Engineer: The target is a C-phycocyanin linker protein from Cyanophyceae, possibly just one domain of it. The site is an acidic, mostly helical surface with some exposed hydrophobic side chains.

The target sequence is MVGLAEASRLGIRAFEESERVELRPNFTESDVQAVILTAYRQVMGNEHLMQRERLTSAESLLRQGEITVRDFVRALAVSELYRKKFFYGNSQVRFIELNYKHLLGRAPYDESEIAFHVDLYNEEGYEAEINSYLDSPEYLESFGENVVPYYRGFATQRGQWTVGFNRM

The starting 80-residue minibinder is MVEEIIKEFEKAKEELEEMVKSGKASAKELYEQYMKLAMLLWKLQKLGVFSENPDMREVYQLMLEAYKEYYRKFKKLKAQ

Predicted starting complex, target first:
């Protein structure tokens, strides 16, 4: 299991692990470009951004190995571009749903998760809200420091009778 | 066993409650205990134990108070 509960979503593909994009030690420029484009696709919903929209400083730090993919994802999620796309024009609950999707690869499980983030945002602000996803055991177990977040719906059943799993 | 995870969860919850109540834990101590409880909660959620359980609101409130205290202390350390 990818460090998360088996999901109840339909259509989980048998080769889900082959869709992981990871920045490995001794990566090439081709490797880091794949990571950057995948991160833009996952977090911003579009890998074909105009040059002015790209976070070139964060990309440079990632190429140099000075930040992790998790740090790069954080930079994307706190950026003005992310705010324009997902924060300014959405209800608070919708923004939280998008944060779960973009940063944890799933929908919120229940109202208690949503209420946690509503209260956290109201009391500590935008960056605390974003950081709470990246500071979670679910994020670290699922993606660690150098895997780009991805959709983690219903986990594939790995050759055994794994009963009791709910959708992610 | 699920029973063992529940026991660990309840112990971790009590320990975090004591840390938050005391106000004396460091940012690192709070984060570590928060992560322990959050991990156990996540395991139980995957097993379907806590779906729509009223006690979950109390657990999330504790986690919220702990994360807020952690985050405020963490920001203080960064500002120094």

Analyst: Every structure and outcome here is a computational prediction, judged at the interface, and none is measured. The binder meets the target mainly through its second and third helices.

Engineer: Do the binder substitutions Trp42→Phe, Lys46→Tyr and Tyr71→Gln weaken or strengthen association?

Analyst: They are predicted to weaken it greatly. Trp42, on helix 2, originally rests against target Glu138 and Glu141, and Tyr71, on helix 3, against Ala128; Lys46 has no steady partner. The variant has no reliable pose, so the cause is unresolved.

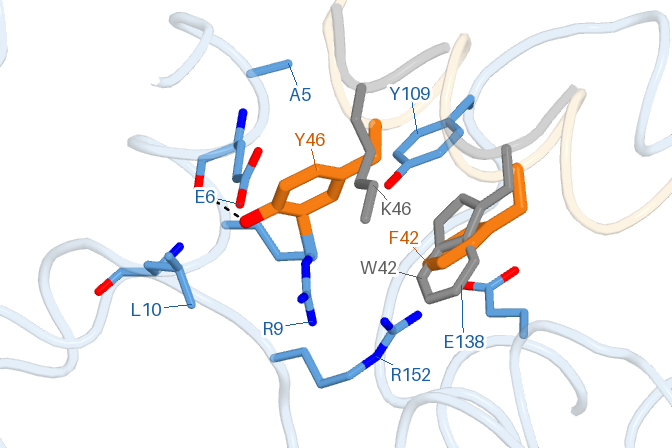
Trp42→Phe and Lys46→Tyr near target Tyr109, Glu138 and Arg152, with old side chains gray, new ones orange and target residues blue. In every panel, a dashed line is a polar contact in that particular model; the text goes by what most predictions agree on, which may be fewer bonds.

Engineer: Predict the consequence of Met39→Arg, Lys46→Ser and Tyr67→Gln.

Analyst: Probably much weaker engagement. Met39 on helix 2 normally covers target Pro137 and Glu141, while Tyr67 on helix 3 lies against Leu120 and Ser132 and hydrogen-bonds to Asp135. Polar replacements may sacrifice that packing, but no dependable pose emerges.

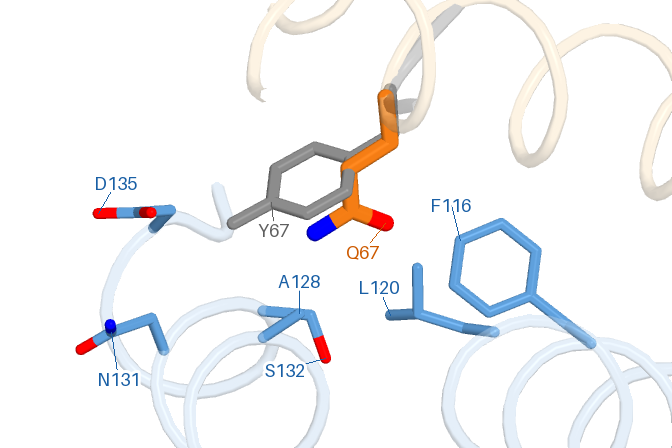
Tyr67→Gln, overlaid on the earlier pose, with target Leu120, Ser132 and Asp135.

Engineer: Is Tyr60→Phe affinity-enhancing, affinity-reducing or neutral?

Analyst: Affinity-enhancing in the prediction, and it becomes the running best. Either ring at this helix 3 position contacts target Ser112, Glu113 and Phe116. The pose shifts, but those unchanged partners don't explain the gain.

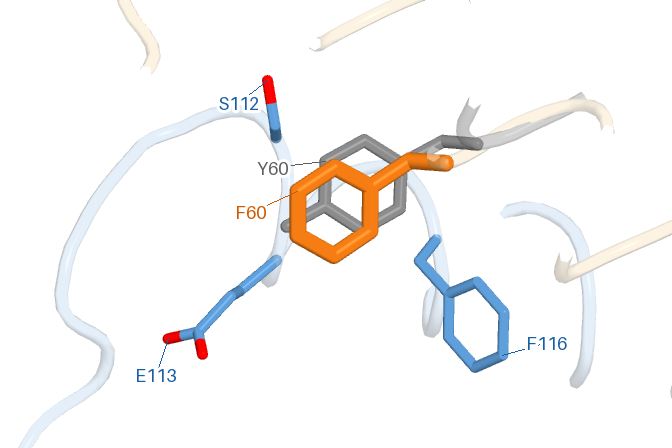
Tyr60→Phe with target Ser112, Glu113 and Phe116.

Engineer: True or false: with Tyr31→Trp, Tyr70→Trp and Tyr71→Val, the design binds less well than the running best.

Analyst: True, far less well in the model. Beforehand, Tyr31 on helix 2 hydrogen-bonds to the backbone of target Asp135, Tyr70 grazes that residue, and Tyr71 meets Ala128. The variant cannot be placed confidently, leaving the culprit unknown.

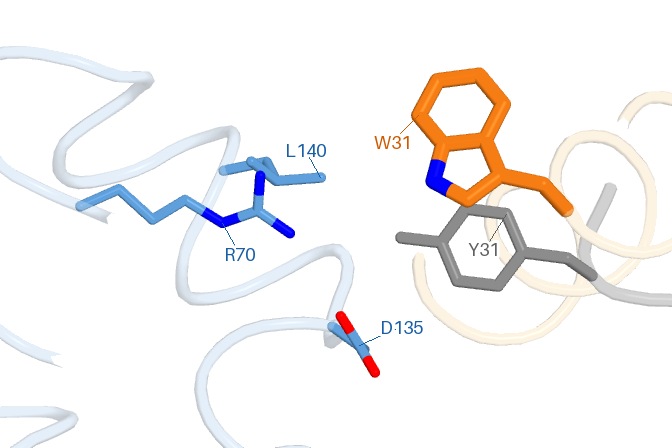
Tyr31→Trp, overlaid on the earlier pose, with target Arg70, Asp135 and Leu140.

Engineer: Are Ala38→Arg, Pro54→Glu and Leu64→His bad news for binding?

Analyst: Yes, predicted binding falls, and the pose differs. Position 38 leaves target Pro137 for Tyr109, a salt bridge to Asp110 and a hydrogen bond to Ser112. Position 64 keeps target Phe116, meets Ala115 and hydrogen-bonds to Asp119, but loses Leu120. Position 54 stays unengaged. New polar bonds apparently don't compensate for the original packing.

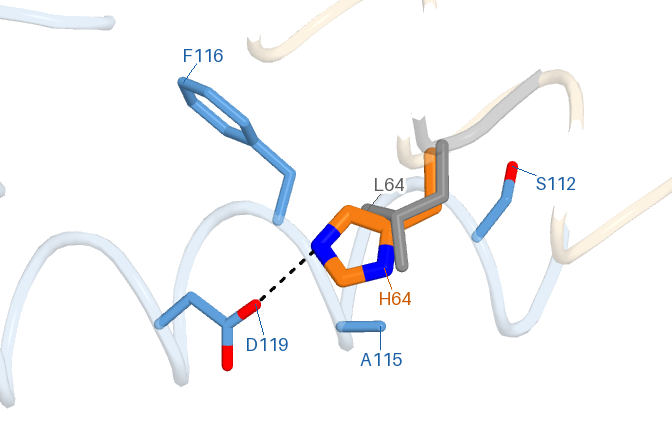
Leu64→His with target Ala115, Phe116 and Asp119, the old binder overlaid on the new pose.

Engineer: Do Gln45→Leu, Val49→Leu and Tyr67→Trp strengthen or weaken association?

Analyst: They weaken it sharply in the prediction. Position 45 still touches target Tyr109, and loop position 49 loses a faint contact. Trp67 reaches target Phe116 but forfeits tyrosine's hydrogen bonds to Asp135 and the Ser132 backbone. Binder Tyr31 also releases Asp135, and Phe60 leaves Phe116, suggesting the larger ring may unseat its neighbours.

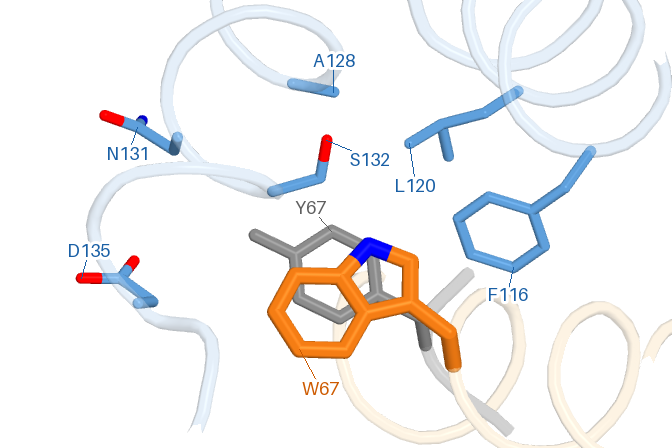
Tyr67→Trp with target Phe116, Leu120, Ser132 and Asp135.

Engineer: What do you predict for Gln45→Arg, Tyr71→Trp and Phe74→Leu?

Analyst: Probably stronger engagement, and all three enter the running best. On helix 2, Arg45 trades packing against target Tyr109 for salt bridges with Asp110 and Glu113. Trp71 extends beyond target Ala128 to Glu127 and Asn131; position 74 remains unengaged. Complementary charge and a broader ring plausibly outweigh binder Tyr31's lost backbone bond and Phe60's lost Glu113 contact, though neither substitution is isolated.

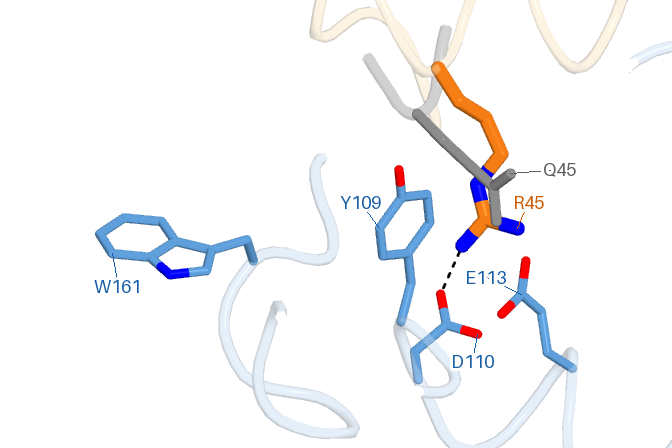
Gln45→Arg with target Tyr109, Asp110 and Glu113.

Engineer: How would you classify Phe9→Leu, Phe50→Asn and Trp71→Arg?

Analyst: As strongly affinity-reducing, by prediction. Phe9 on helix 1 and Phe50 in a loop both lean on target Phe165, the latter also on Trp161; their replacements hold neither. Arg71 only brushes target Ala128 and Asn131, and binder Arg72 loses its salt bridge to Glu124. Positive charge seems a poor exchange for this aromatic packing.

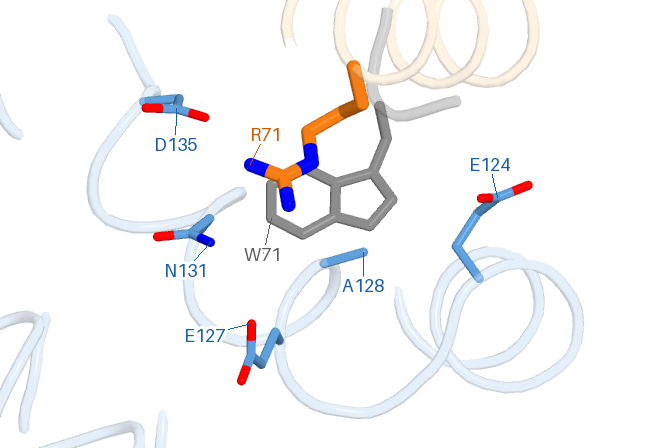
Trp71→Arg with target Glu127, Ala128 and Asn131.

Engineer: True or false: Trp42→Phe, Ser51→Ala and Trp71→Phe leave binding below the running best.

Analyst: True, predicted binding is far lower. Phe42 keeps target Glu138 but loses Glu141, and Phe71 retains only Ala128. Loop position 51 swaps one set of glancing contacts for another. The smaller rings probably cover too little surface.

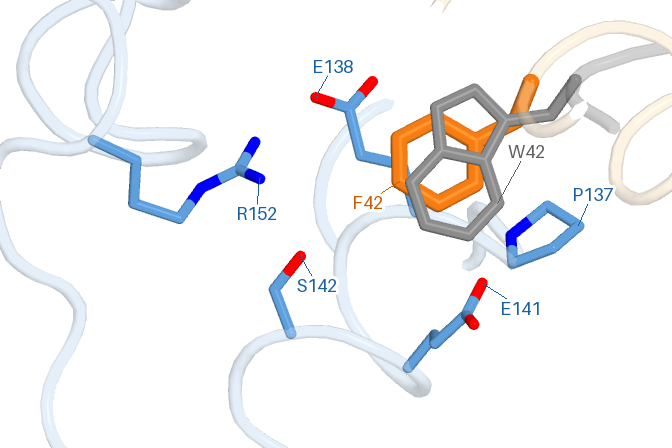
Trp42→Phe with target Pro137, Glu138 and Glu141.

Engineer: Is Tyr67→Phe bad news?

Analyst: Yes, binding is expected to weaken. The ring still sits against target Leu120 and Ser132, but without the hydroxyl it cannot bond to Asp135 or the Ser132 backbone. Binder Tyr31 and Tyr70 gain hydrogen bonds to Asp135 in the shifted pose, apparently without making up the loss. This lone substitution argues that the hydroxyl matters.

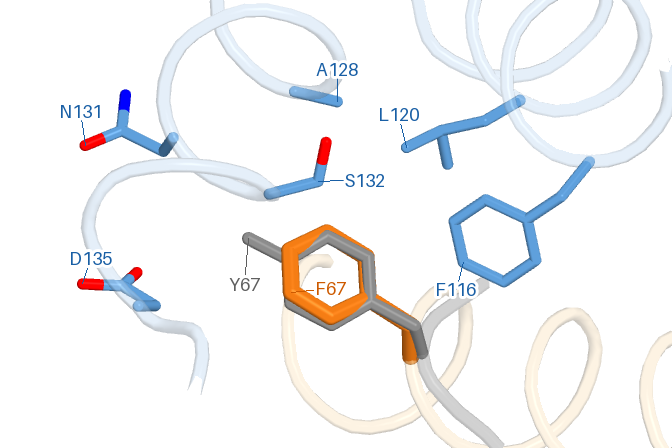
Tyr67→Phe with target Leu120, Ser132 and Asp135.

Engineer: Is association weaker or stronger with Leu37→Ile, Arg45→Glu and Trp71→Phe?

Analyst: Much weaker in the model, with no trustworthy pose. Leu37 has no steady partner to lose. Glu45 would put negative charge where arginine pairs with target Asp110 and Glu113, and position 71 shrinks again. Repulsion and reduced packing could both contribute.

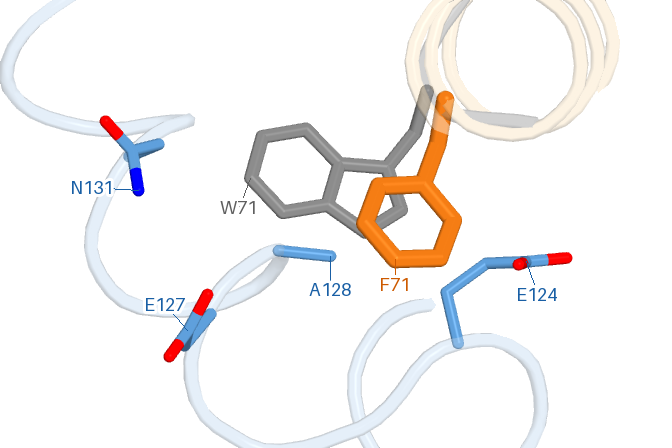
Trp71→Phe, overlaid on the earlier pose, with target Glu127, Ala128 and Asn131.

Engineer: Predict the effect of Ile6→Asn, Phe60→Leu and Trp71→Tyr.

Analyst: Probably far weaker engagement. Position 6 loses a marginal contact with target Met168. Leu60 keeps target Ser112 but loses Phe116, and Tyr71 reaches only Ala128. Both smaller side chains give up packing, which may account for the decline.

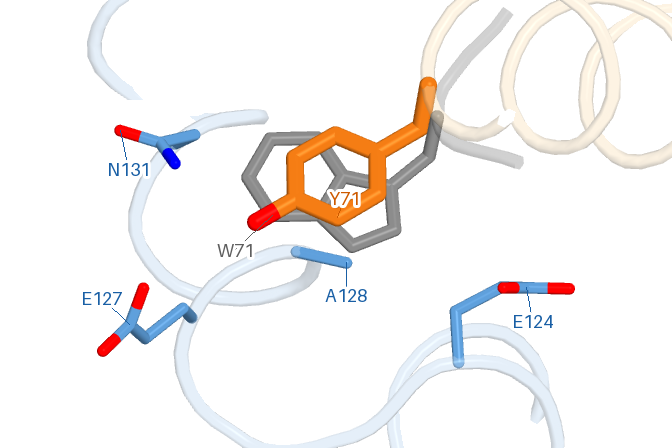
Trp71→Tyr with target Glu127, Ala128 and Asn131.

Engineer: Classify Tyr31→His, Trp42→Tyr and Tyr67→His.

Analyst: The set is predicted to reduce affinity severely. In the running best, Tyr31 hydrogen-bonds to target Arg70, Trp42 spans Glu138 and Glu141, and Tyr67 bonds to Ser132 and Asp135. Smaller rings may fall short of these partners, but the pose is too uncertain to tell.

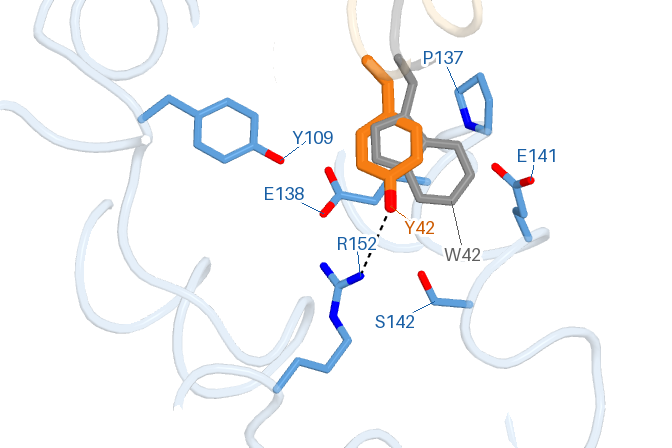
Trp42→Tyr with target Glu138, Glu141 and Arg152.

Engineer: True or false: Met63→Trp binds less well than the running best.

Analyst: True, and the predicted drop is large. On helix 3, methionine just grazes target Phe116, whereas tryptophan packs against it. The pose shifts: binder Met35 loses Asp135, while Tyr31 regains its backbone bond and Trp42 reaches Tyr109. These contacts don't readily explain the drop; the bulk may disturb the overall fit.

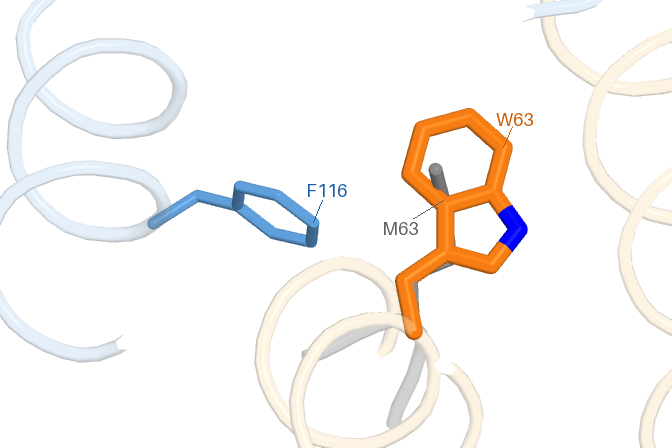
Met63→Trp with target Phe116.

Engineer: Do Tyr31→Arg, Leu64→Tyr and Arg72→Lys spell trouble?

Analyst: Yes, predicted binding is far poorer, and no convincing pose appears. Arg31 could repel target Arg70, tyrosine's former partner. Tyr64 may crowd leucine's seat on target Phe116, Asp119 and Leu120. Lys72 preserves the charge that pairs with target Glu124. Their effects can't be separated.

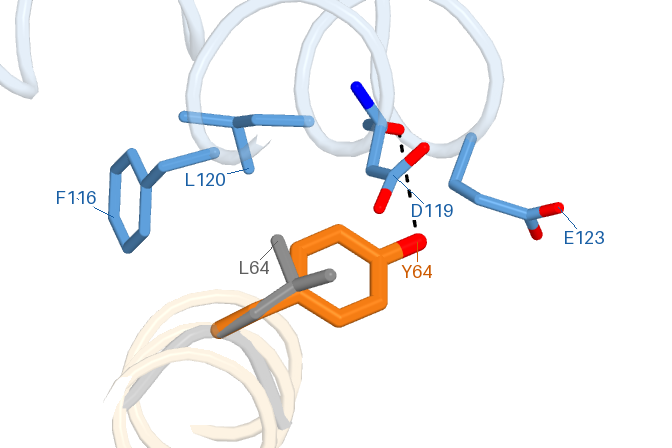
Leu64→Tyr with target Phe116, Asp119 and Leu120.

Engineer: Do Ser51→Ala, Met56→Leu and Phe60→Tyr weaken or strengthen association?

Analyst: They are predicted to strengthen it, and all are kept. Ala51 sheds serine's faint contacts. Position 56, on helix 3, leaves target Phe165 and skims Asp110 and Ser112. Tyr60 meets target Ser112 and Phe116 just as phenylalanine does, and binder Arg45 adds packing against Tyr109. Since Tyr60→Phe helps on its own earlier, the gain may reflect the shifted pose rather than the restored hydroxyl.

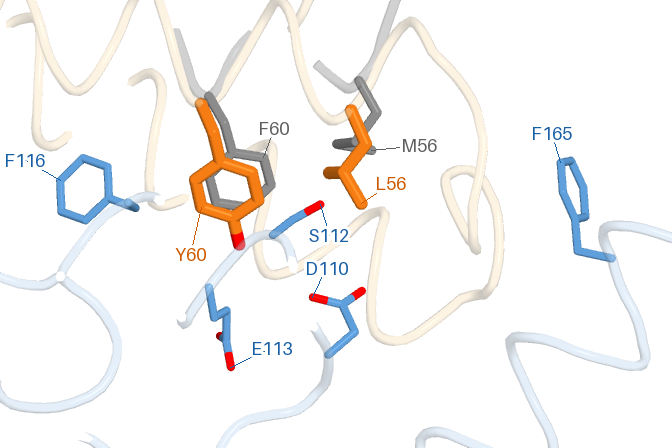
Phe60→Tyr and Met56→Leu with target Asp110, Ser112, Phe116 and Phe165.

Engineer: Which design is best overall?

Analyst: That last one, with a confidently modelled interface and predicted binding far better than the start. It carries Gln45→Arg, Ser51→Ala, Met56→Leu, Tyr71→Trp and Phe74→Leu.

Its sequence is MVEEIIKEFEKAKEELEEMVKSGKASAKELYEQYMKLAMLLWKLRKLGVFAENPDLREVYQLMLEAYKEYWRKLKKLKAQ

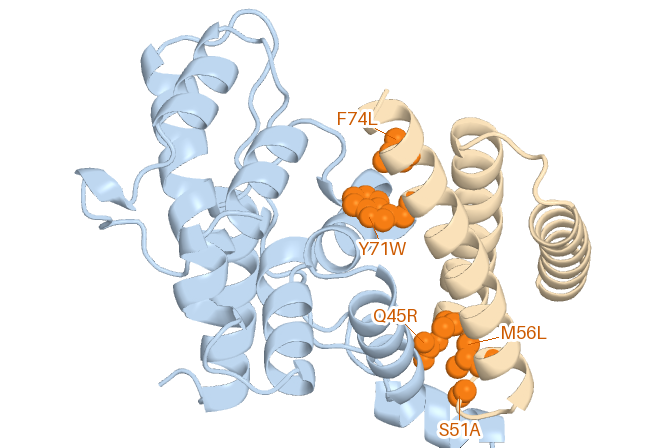
The final complex, target pale blue and binder pale orange, with side chains that differ from the start as orange spheres.

Engineer: What does this target want from a binder?

Analyst: The predictions favor close packing bordered by positive charge. On binder helix 3, that means an aromatic ring at 60 and leucine at 64 against target Phe116, tyrosine at 67 bonding to Ser132 and Asp135, and tryptophan at 71 over Ala128. On helix 2, Tyr31, Met35, Ala38, Met39 and Trp42 cover the target from Asp135 to Glu141. Binder Arg45, Lys68 and Arg72 pair with target Asp110, Glu123 and Glu124, respectively.

The predictions disfavor removing the hydroxyl at 67 or placing tryptophan at 63. Less certainly, because the substitutions come in groups, they argue against smaller rings at 42 or 71, leucine at 60, histidine or tyrosine at 64, and negative charge at 45.